Nanobody edits against a Saccharopolyspora carrier domain

The starting design was a nanobody of 120 residues, set against a carrier domain-containing protein from Saccharopolyspora. Carrier domains typically hold their cargo on a flexible arm attached to a conserved serine. In the starting model the nanobody sat on target helix residues Phe29, Ser35, Leu36, Leu39, Leu55, Ala56, Phe59 and Glu60, and on the loop residues Gly33, His34 and Pro54.

Several parts of the binder shared the work. From CDR1, Asn32 and Thr33 lay against the target's Phe59, and Asp35 hydrogen-bonded to Ser35. Phe52 in CDR2 packed against Phe29 and Phe59, while Arg58 reached the backbone of Phe29. In CDR3, Ala98 touched Phe59, Arg100 formed a salt bridge with Glu60, and Leu108 sat on Ser35 and Leu39. Framework residues Tyr37, Leu47 and Trp110 covered His34 and Leu36.

Structures and outcomes alike are computer estimates, drawn from predicted interfaces; nothing here has been measured. Each candidate was compared with the current lead, the best design up to that point. Residues are numbered sequentially along each chain, not by an antibody scheme.

Target sequence: MTEDLESVLLALWRETLSHDDLDADSNFFVHGGHSLLGLVMLERVQELTGADLPLADLFECPTPARLGERVRAATADDPAPAPDSPC

Starting nanobody sequence: QVQLQESGGGSVQAGGSLRLSCVASGSIFSINTMDWYRQAPGKQRELVAGIFSNGITRYGDFVKGRFTISRDNAKNTVYLQMDSLKPEDTAVYYCAAAVRLSARRSALYWGHGTQVTVSS

1. The first candidate carried two edits, asparagine 32 to tryptophan and arginine 100 to tyrosine. Asn32 had packed against the target's Phe59, and Arg100 had paired with Glu60. The combination was computed to be strongly unfavorable, and the starting design remained the current lead. The new side chains had no reliably predicted placement. Losing the positive charge opposite Glu60 may have contributed, though the two edits cannot be separated.

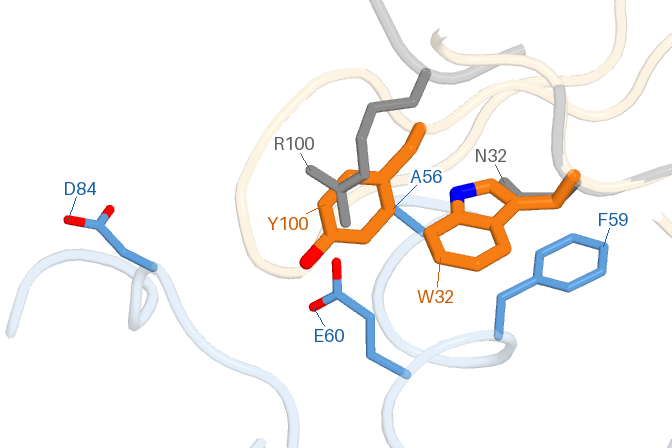
Asparagine 32 to tryptophan and arginine 100 to tyrosine, old side chains gray and new ones orange, with target residues Ala56, Phe59, Glu60 and Asp84 in blue. Throughout, dashed lines are the polar contacts of just the one model drawn; the text goes by what most predictions agree on, which may be fewer bonds.

2. Next came arginine 58 to valine with arginine 104 to tryptophan. Arg58 had hydrogen-bonded to the backbone of the target's Phe29; Arg104 had lain on Pro81 and Ala82 and bonded to the backbone of Ala82. This pair, too, was computed to be strongly unfavorable, so the lead did not change. No dependable new contacts could be read. Valine cannot make a side-chain hydrogen bond, which probably cost something at position 58.

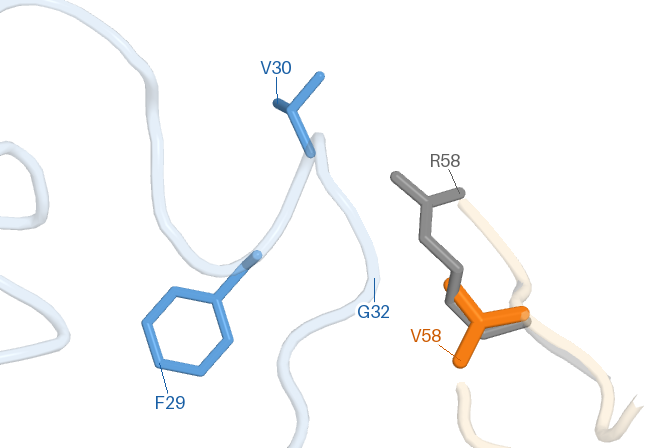
Arginine 58 to valine, beside target residues Phe29, Val30 and Gly32.

3. Two CDR1 neighbors were edited together: asparagine 32 to threonine and threonine 33 to asparagine. Both original residues had rested against the target's Phe59. The candidate was computed to be unfavorable, by a plain margin, and was dropped. The model did not settle on a credible arrangement for either new residue, so the contacts leave the cause open.

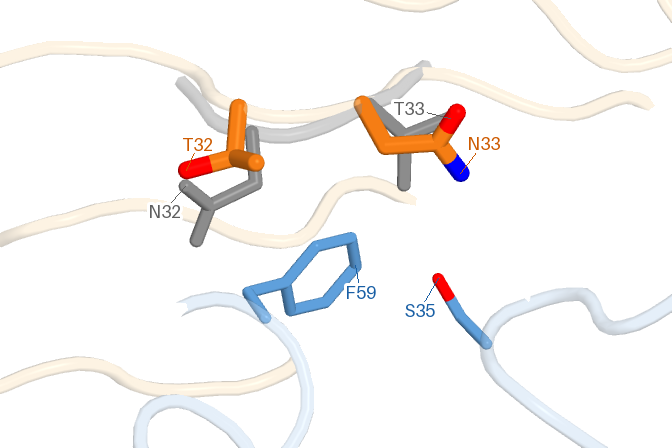
Asparagine 32 to threonine and threonine 33 to asparagine, near target residues Ser35 and Phe59.

4. This candidate tested a single edit, asparagine 32 to tyrosine, at the position that had packed on the target's Phe59. An aromatic ring facing another aromatic ring looks reasonable on paper. It was computed to be strongly unfavorable in this setting, and the current lead stood. With no trustworthy pose for Tyr32, the contacts do not show why.

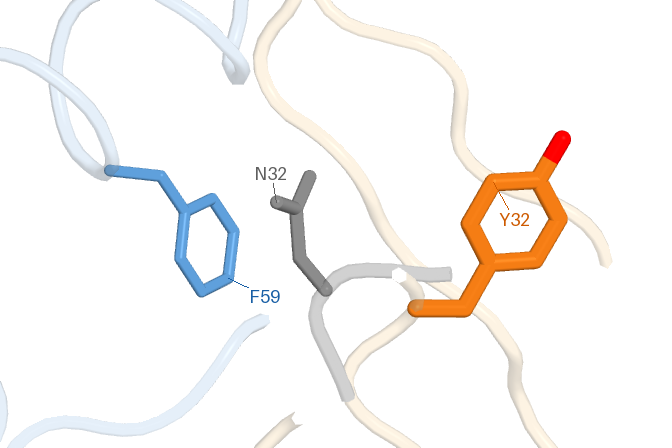
Asparagine 32 to tyrosine, facing target residue Phe59.

5. Alanine 98 to glutamine was combined with serine 106 to arginine. Ala98 had touched the target's Phe59, while Ser106 had packed on Ala56 and hydrogen-bonded to its backbone. The result was computed to be strongly unfavorable, and neither edit was kept. The new contacts could not be assigned with confidence. Both replacements are larger than the originals, so crowding is a possible reason.

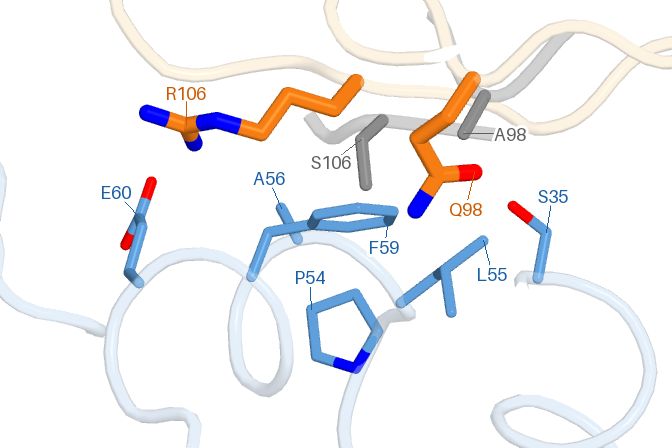
Alanine 98 to glutamine and serine 106 to arginine, with target residues Ser35, Pro54, Leu55, Ala56, Phe59 and Glu60.

6. Two arginines were edited here, arginine 100 to histidine and arginine 104 to lysine. The first had held the salt bridge to the target's Glu60; the second had covered Pro81 and Ala82 and bonded to the backbone of Ala82. Together the edits were computed to be strongly unfavorable, leaving the lead as it was. No firm placement emerged for either side chain. Histidine is often uncharged near neutral pH, so a weaker partner for Glu60 may be part of the explanation.

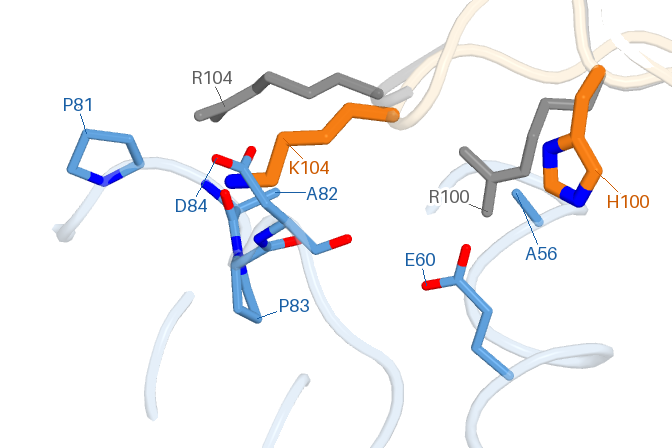
Arginine 100 to histidine and arginine 104 to lysine, with target residues Ala56, Glu60, Pro81, Ala82, Pro83 and Asp84.

7. The edits were threonine 33 to leucine and arginine 104 to tyrosine. Thr33 had packed on the target's Phe59, and Arg104 had made its contacts with Pro81 and Ala82. The candidate was computed to be strongly unfavorable and went no further. Its interface was too uncertain to read. Leucine is bulkier than threonine and may have fitted poorly, but the second edit could equally be responsible.

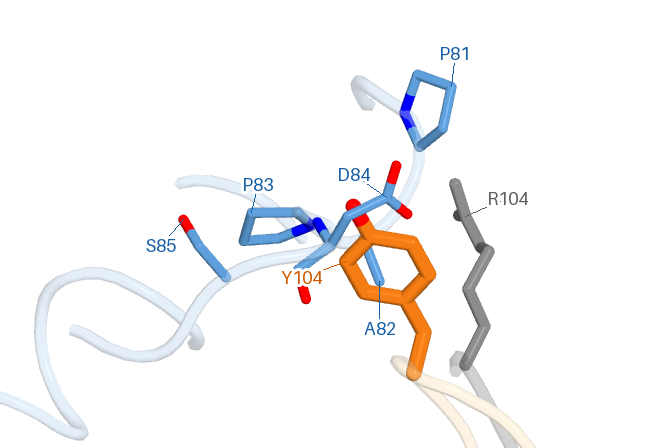
Arginine 104 to tyrosine, with target residues Pro81, Ala82, Pro83, Asp84 and Ser85.

8. Arginine 100 to serine was paired with serine 106 to tyrosine. The edits replaced the salt bridge to the target's Glu60 and the small residue that packed on Ala56 and bonded to its backbone. The pair was computed to be unfavorable, plainly rather than drastically, and the current lead held. New contacts were not predicted with any certainty. Serine carries no charge to offer Glu60, a likely part of the loss.

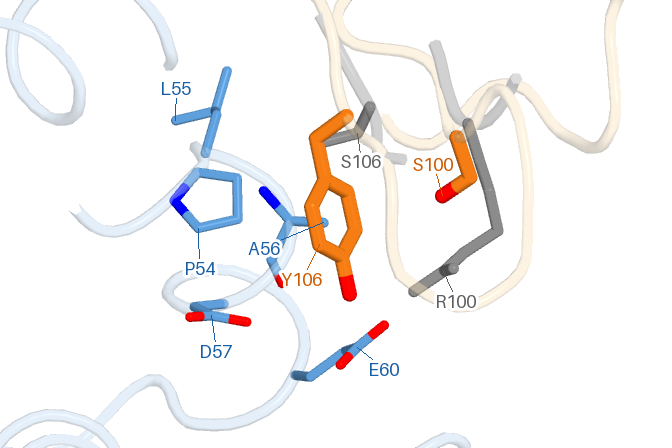
Arginine 100 to serine and serine 106 to tyrosine, with target residues Pro54, Leu55, Ala56, Asp57 and Glu60.

9. Arginine 58 to lysine was tried with arginine 104 to asparagine. Arg58 had bonded to the backbone of the target's Phe29, and Arg104 had touched Pro81 and Ala82. The outcome was computed to be strongly unfavorable, and the lead stayed put. Neither new side chain had a well-defined position. Since lysine keeps the positive charge, charge at position 58 was evidently not enough to rescue the pair.

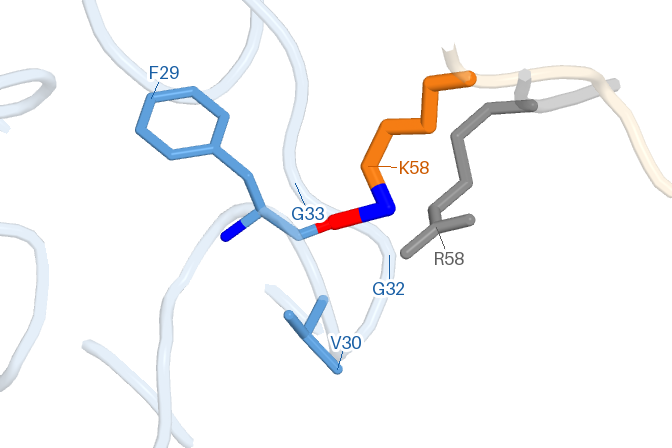
Arginine 58 to lysine, with target residues Phe29, Val30, Gly32 and Gly33.

10. This candidate joined arginine 104 to lysine with leucine 108 to arginine. Arg104 had contacted the target's Pro81 and Ala82, while Leu108 had packed on Ser35 and Leu39. It was computed to be strongly unfavorable and was set aside. The predicted interface was unclear. Placing a charged side chain where leucine had met a greasy surface is a plausible cause.

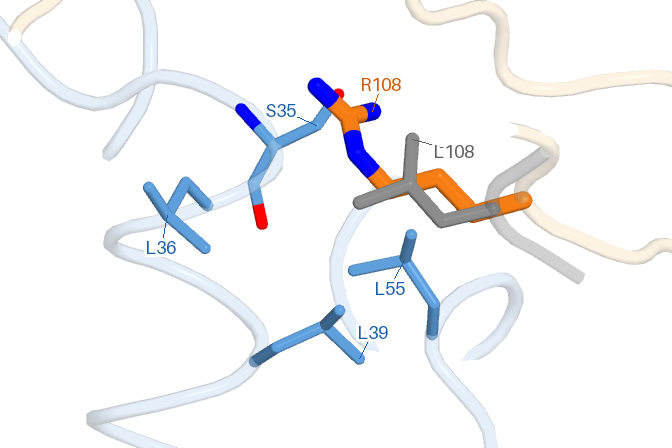
Leucine 108 to arginine, with target residues Ser35, Leu36, Leu39 and Leu55.

11. Arginine 58 to asparagine was tested alone, replacing the side chain that had bonded to the backbone of the target's Phe29. The edit was computed to be unfavorable by a plain margin, so arginine was retained. Asn58 had no confidently modelled contacts. Its shorter side chain may not have reached as well from this pose.

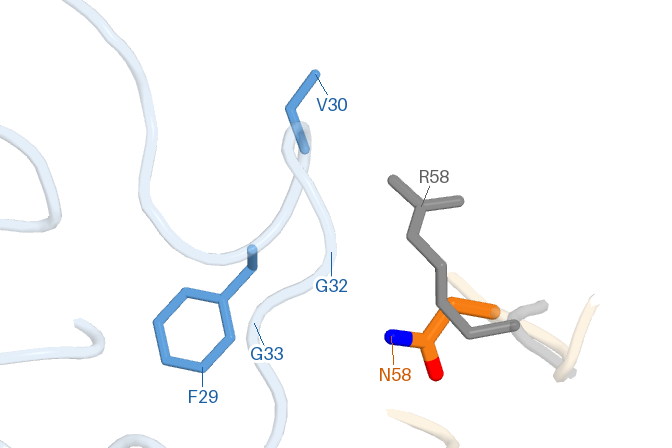
Arginine 58 to asparagine, with target residues Phe29, Val30, Gly32 and Gly33.

12. Two quiet positions were edited, isoleucine 56 to valine and alanine 107 to glycine. Neither original residue had a steady contact with the target. The pair was computed to be favorable and became the current lead, with both edits carried forward. Val56 still had no lasting contact, Gly107 came only marginally near Leu55, and Arg104 lost its packing on Pro81. These contacts do not explain the gain.

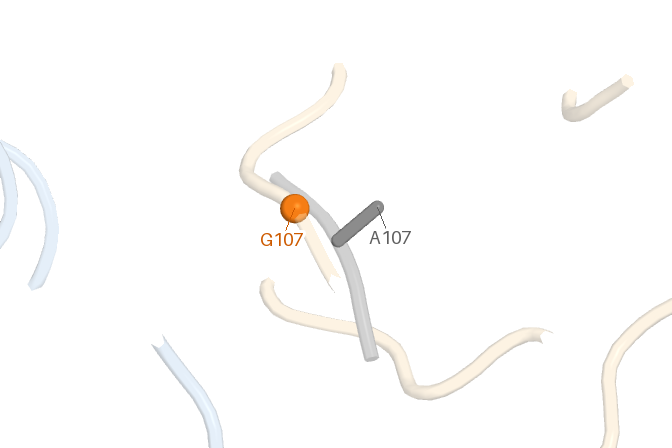
Alanine 107 to glycine, with no target residue close enough to be drawn.

13. On the new lead, asparagine 32 to tyrosine was combined with arginine 58 to asparagine. Asn32 packed on the target's Phe59, and Arg58 now bonded to the backbones of Phe29 and Gly33 and packed on Gly32. The combination was computed to be favorable, so both edits entered the lead. The pose shifted: Asn58 kept a bond to the Gly33 backbone, Tyr32 had no steady contact, and Arg100 left Glu60 for Leu39, Leu42 and Gln46. Ala98 also lost Phe59. Each edit alone had been unfavorable on the starting design, so context probably matters, but the contacts do not settle how.

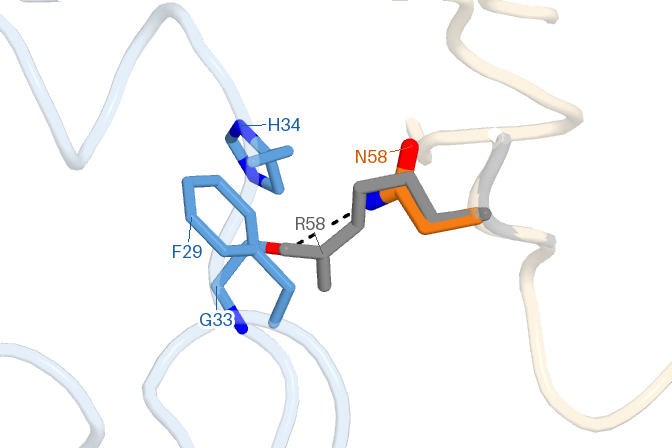
Arginine 58 to asparagine, with target residues Phe29, Gly33 and His34.

14. Alanine 98 to isoleucine was a lone edit. In the shifted pose Ala98 came only lightly near the target's Ser35, Leu39 and Leu55. It was computed to be strongly unfavorable, and alanine was kept. Ile98 could not be placed reliably. The larger side chain was probably hard to accommodate, even among partly greasy neighbors.

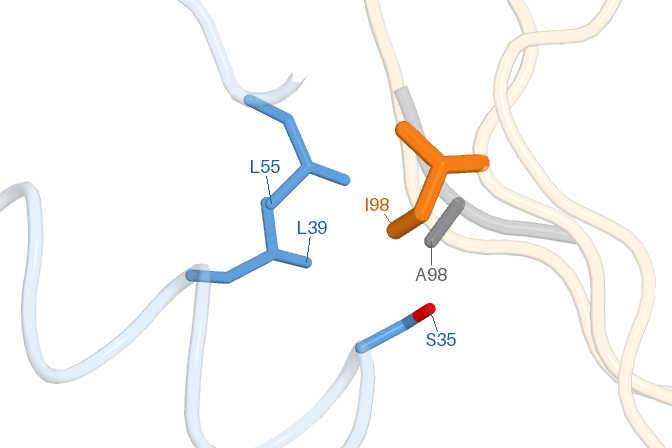
Alanine 98 to isoleucine, with target residues Ser35, Leu39 and Leu55.

15. The CDR3 edits were leucine 101 to tyrosine and leucine 108 to asparagine. Leu101 had a slight contact with the target's Pro54, whereas Leu108 packed on Leu36. The candidate was computed to be strongly unfavorable, with no change of lead. Its contacts could not be trusted. Polar asparagine is a poor match for Leu36, which may account for some of the loss.

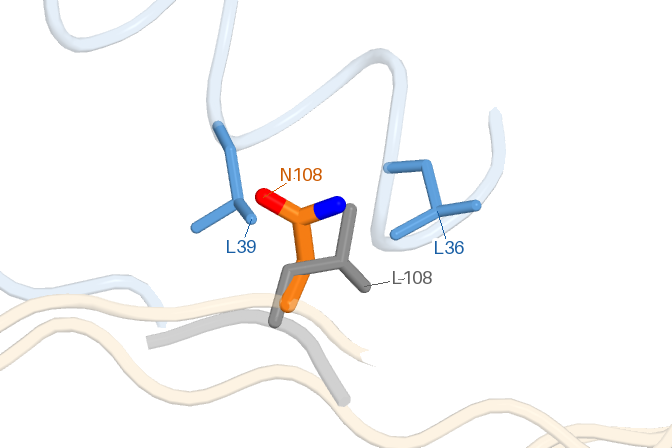
Leucine 108 to asparagine, with target residues Leu36 and Leu39.

16. Arginine 100 to lysine came with serine 102 to arginine. In this pose Arg100 packed on the target's Leu39, Leu42 and Leu55, paired with Asp52, and hydrogen-bonded to Gln46 and the backbone of Leu53; its own backbone bonded to that of Leu55. Ser102 was only loosely near Asp52. The pair was computed to be strongly unfavorable and was not adopted. No secure replacement contacts appeared. Lysine retains the charge but has fewer hydrogen-bonding groups, a possible handicap here.

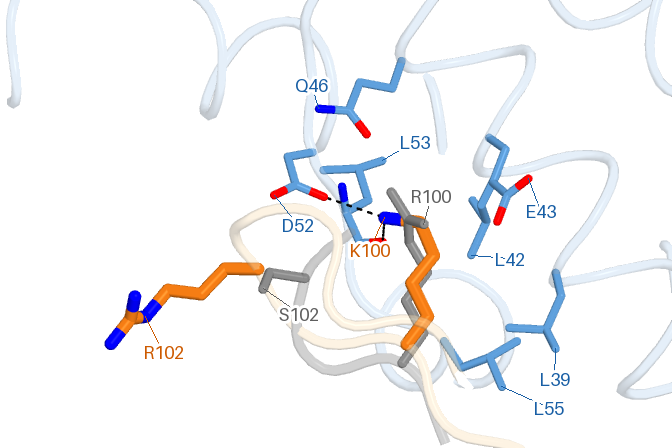
Arginine 100 to lysine and serine 102 to arginine, with target residues Leu39, Leu42, Glu43, Gln46, Asp52, Leu53 and Leu55.

17. Threonine 33 to alanine was tried alone, at a position then packing on the target's Ser35. The edit was computed to be favorable and was carried into the lead. The pose moved again. Ala33 packed on Phe59, and Tyr32 now lay on Ala56 and Phe59 with a hydrogen bond to Glu60, while Arg100 gave up Leu39, Leu42 and Gln46. The small, nonpolar alanine probably suited the surface around Phe59.

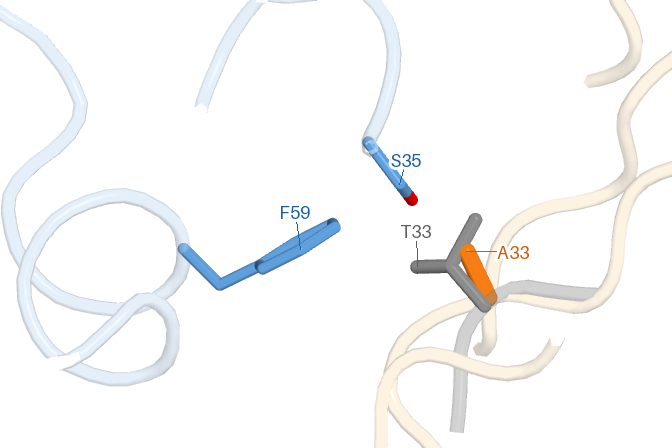
Threonine 33 to alanine, with target residues Ser35 and Phe59.

18. Phenylalanine 52 to leucine was joined to serine 102 to proline. Phe52 packed on the target's Phe29 and Phe59; Ser102 had no steady contact. The candidate was computed to be strongly unfavorable, and the lead was unchanged. The binder adopted a different pose, in which Leu52 met Leu55, Ala56 and Phe59 but not Phe29, and Pro102 touched nothing steadily. Loss of an aromatic partner for Phe29 may have mattered, though proline could also have altered the loop.

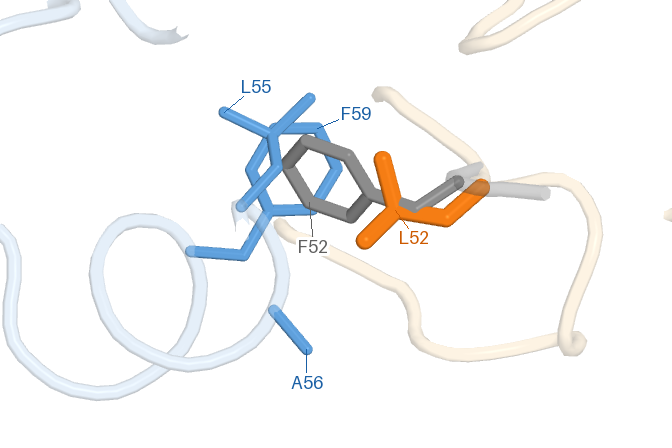
Phenylalanine 52 to leucine, with target residues Leu55, Ala56 and Phe59.

The best design overall was the candidate from paragraph 17. It differed from the start by asparagine 32 to tyrosine, threonine 33 to alanine, isoleucine 56 to valine, arginine 58 to asparagine and alanine 107 to glycine, and was computed to be far more favorable than the starting design. In its confidently predicted pose, Arg100 was again paired with the target's Glu60.

Final nanobody sequence: QVQLQESGGGSVQAGGSLRLSCVASGSIFSIYAMDWYRQAPGKQRELVAGIFSNGVTNYGDFVKGRFTISRDNAKNTVYLQMDSLKPEDTAVYYCAAAVRLSARRSGLYWGHGTQVTVSS

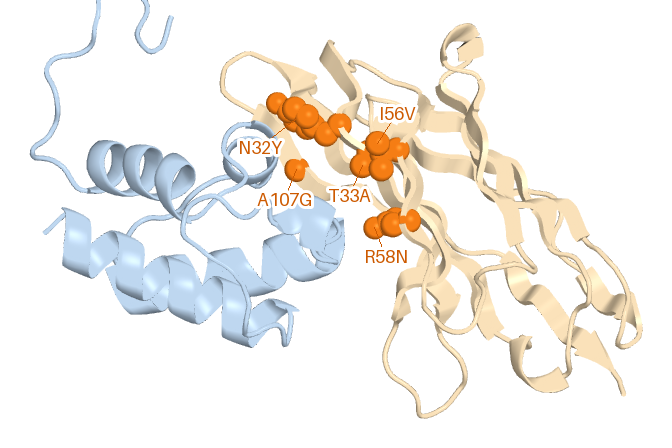
The whole final complex, with the target in pale blue, the binder in pale orange and the side chains that differ from the start as orange spheres.

What this target wants from a binder

The predictions favored a greasy, partly aromatic surface over the target's Phe29, Leu36, Leu39 and Phe59, with a few polar contacts around it. Phe52 covered Phe29 and Phe59, and its one replacement, leucine, was unfavorable alongside a proline edit. Leu108 faced Ser35, Leu36 and Leu39; arginine and asparagine there both appeared in strongly unfavorable pairs, so a nonpolar side chain looks the safer choice. Tyr37, Leu47, Trp110 and Asp35 were never edited, so their contacts with His34, Leu36 and Ser35 suggest a role but do not test it.

Small residues were favored at two positions near Phe59. At 98, isoleucine alone was strongly unfavorable, as was a pair containing glutamine. At 33, alanine alone was favorable, while asparagine and leucine occurred only in unfavorable pairs.

At 100, arginine is the advisable choice opposite Glu60. Tyrosine, histidine, serine and lysine all accompanied losses, but always with a second edit. Ser106 likewise resisted arginine and tyrosine only in pairs. Every edit to Arg104 was also paired and strongly unfavorable, yet the final interface shows no contact from it, so its role remains unclear.

Positions 32 and 58 depended on context. Tyrosine 32 and asparagine 58 were unfavorable singly on the starting design but favorable together on a later lead, and Tyr32 eventually reached Ala56, Phe59 and Glu60. The predictions therefore favor retesting such edits after the pose changes, while avoiding bulk at 98, polar or charged groups at 108, and the loss of arginine at 100.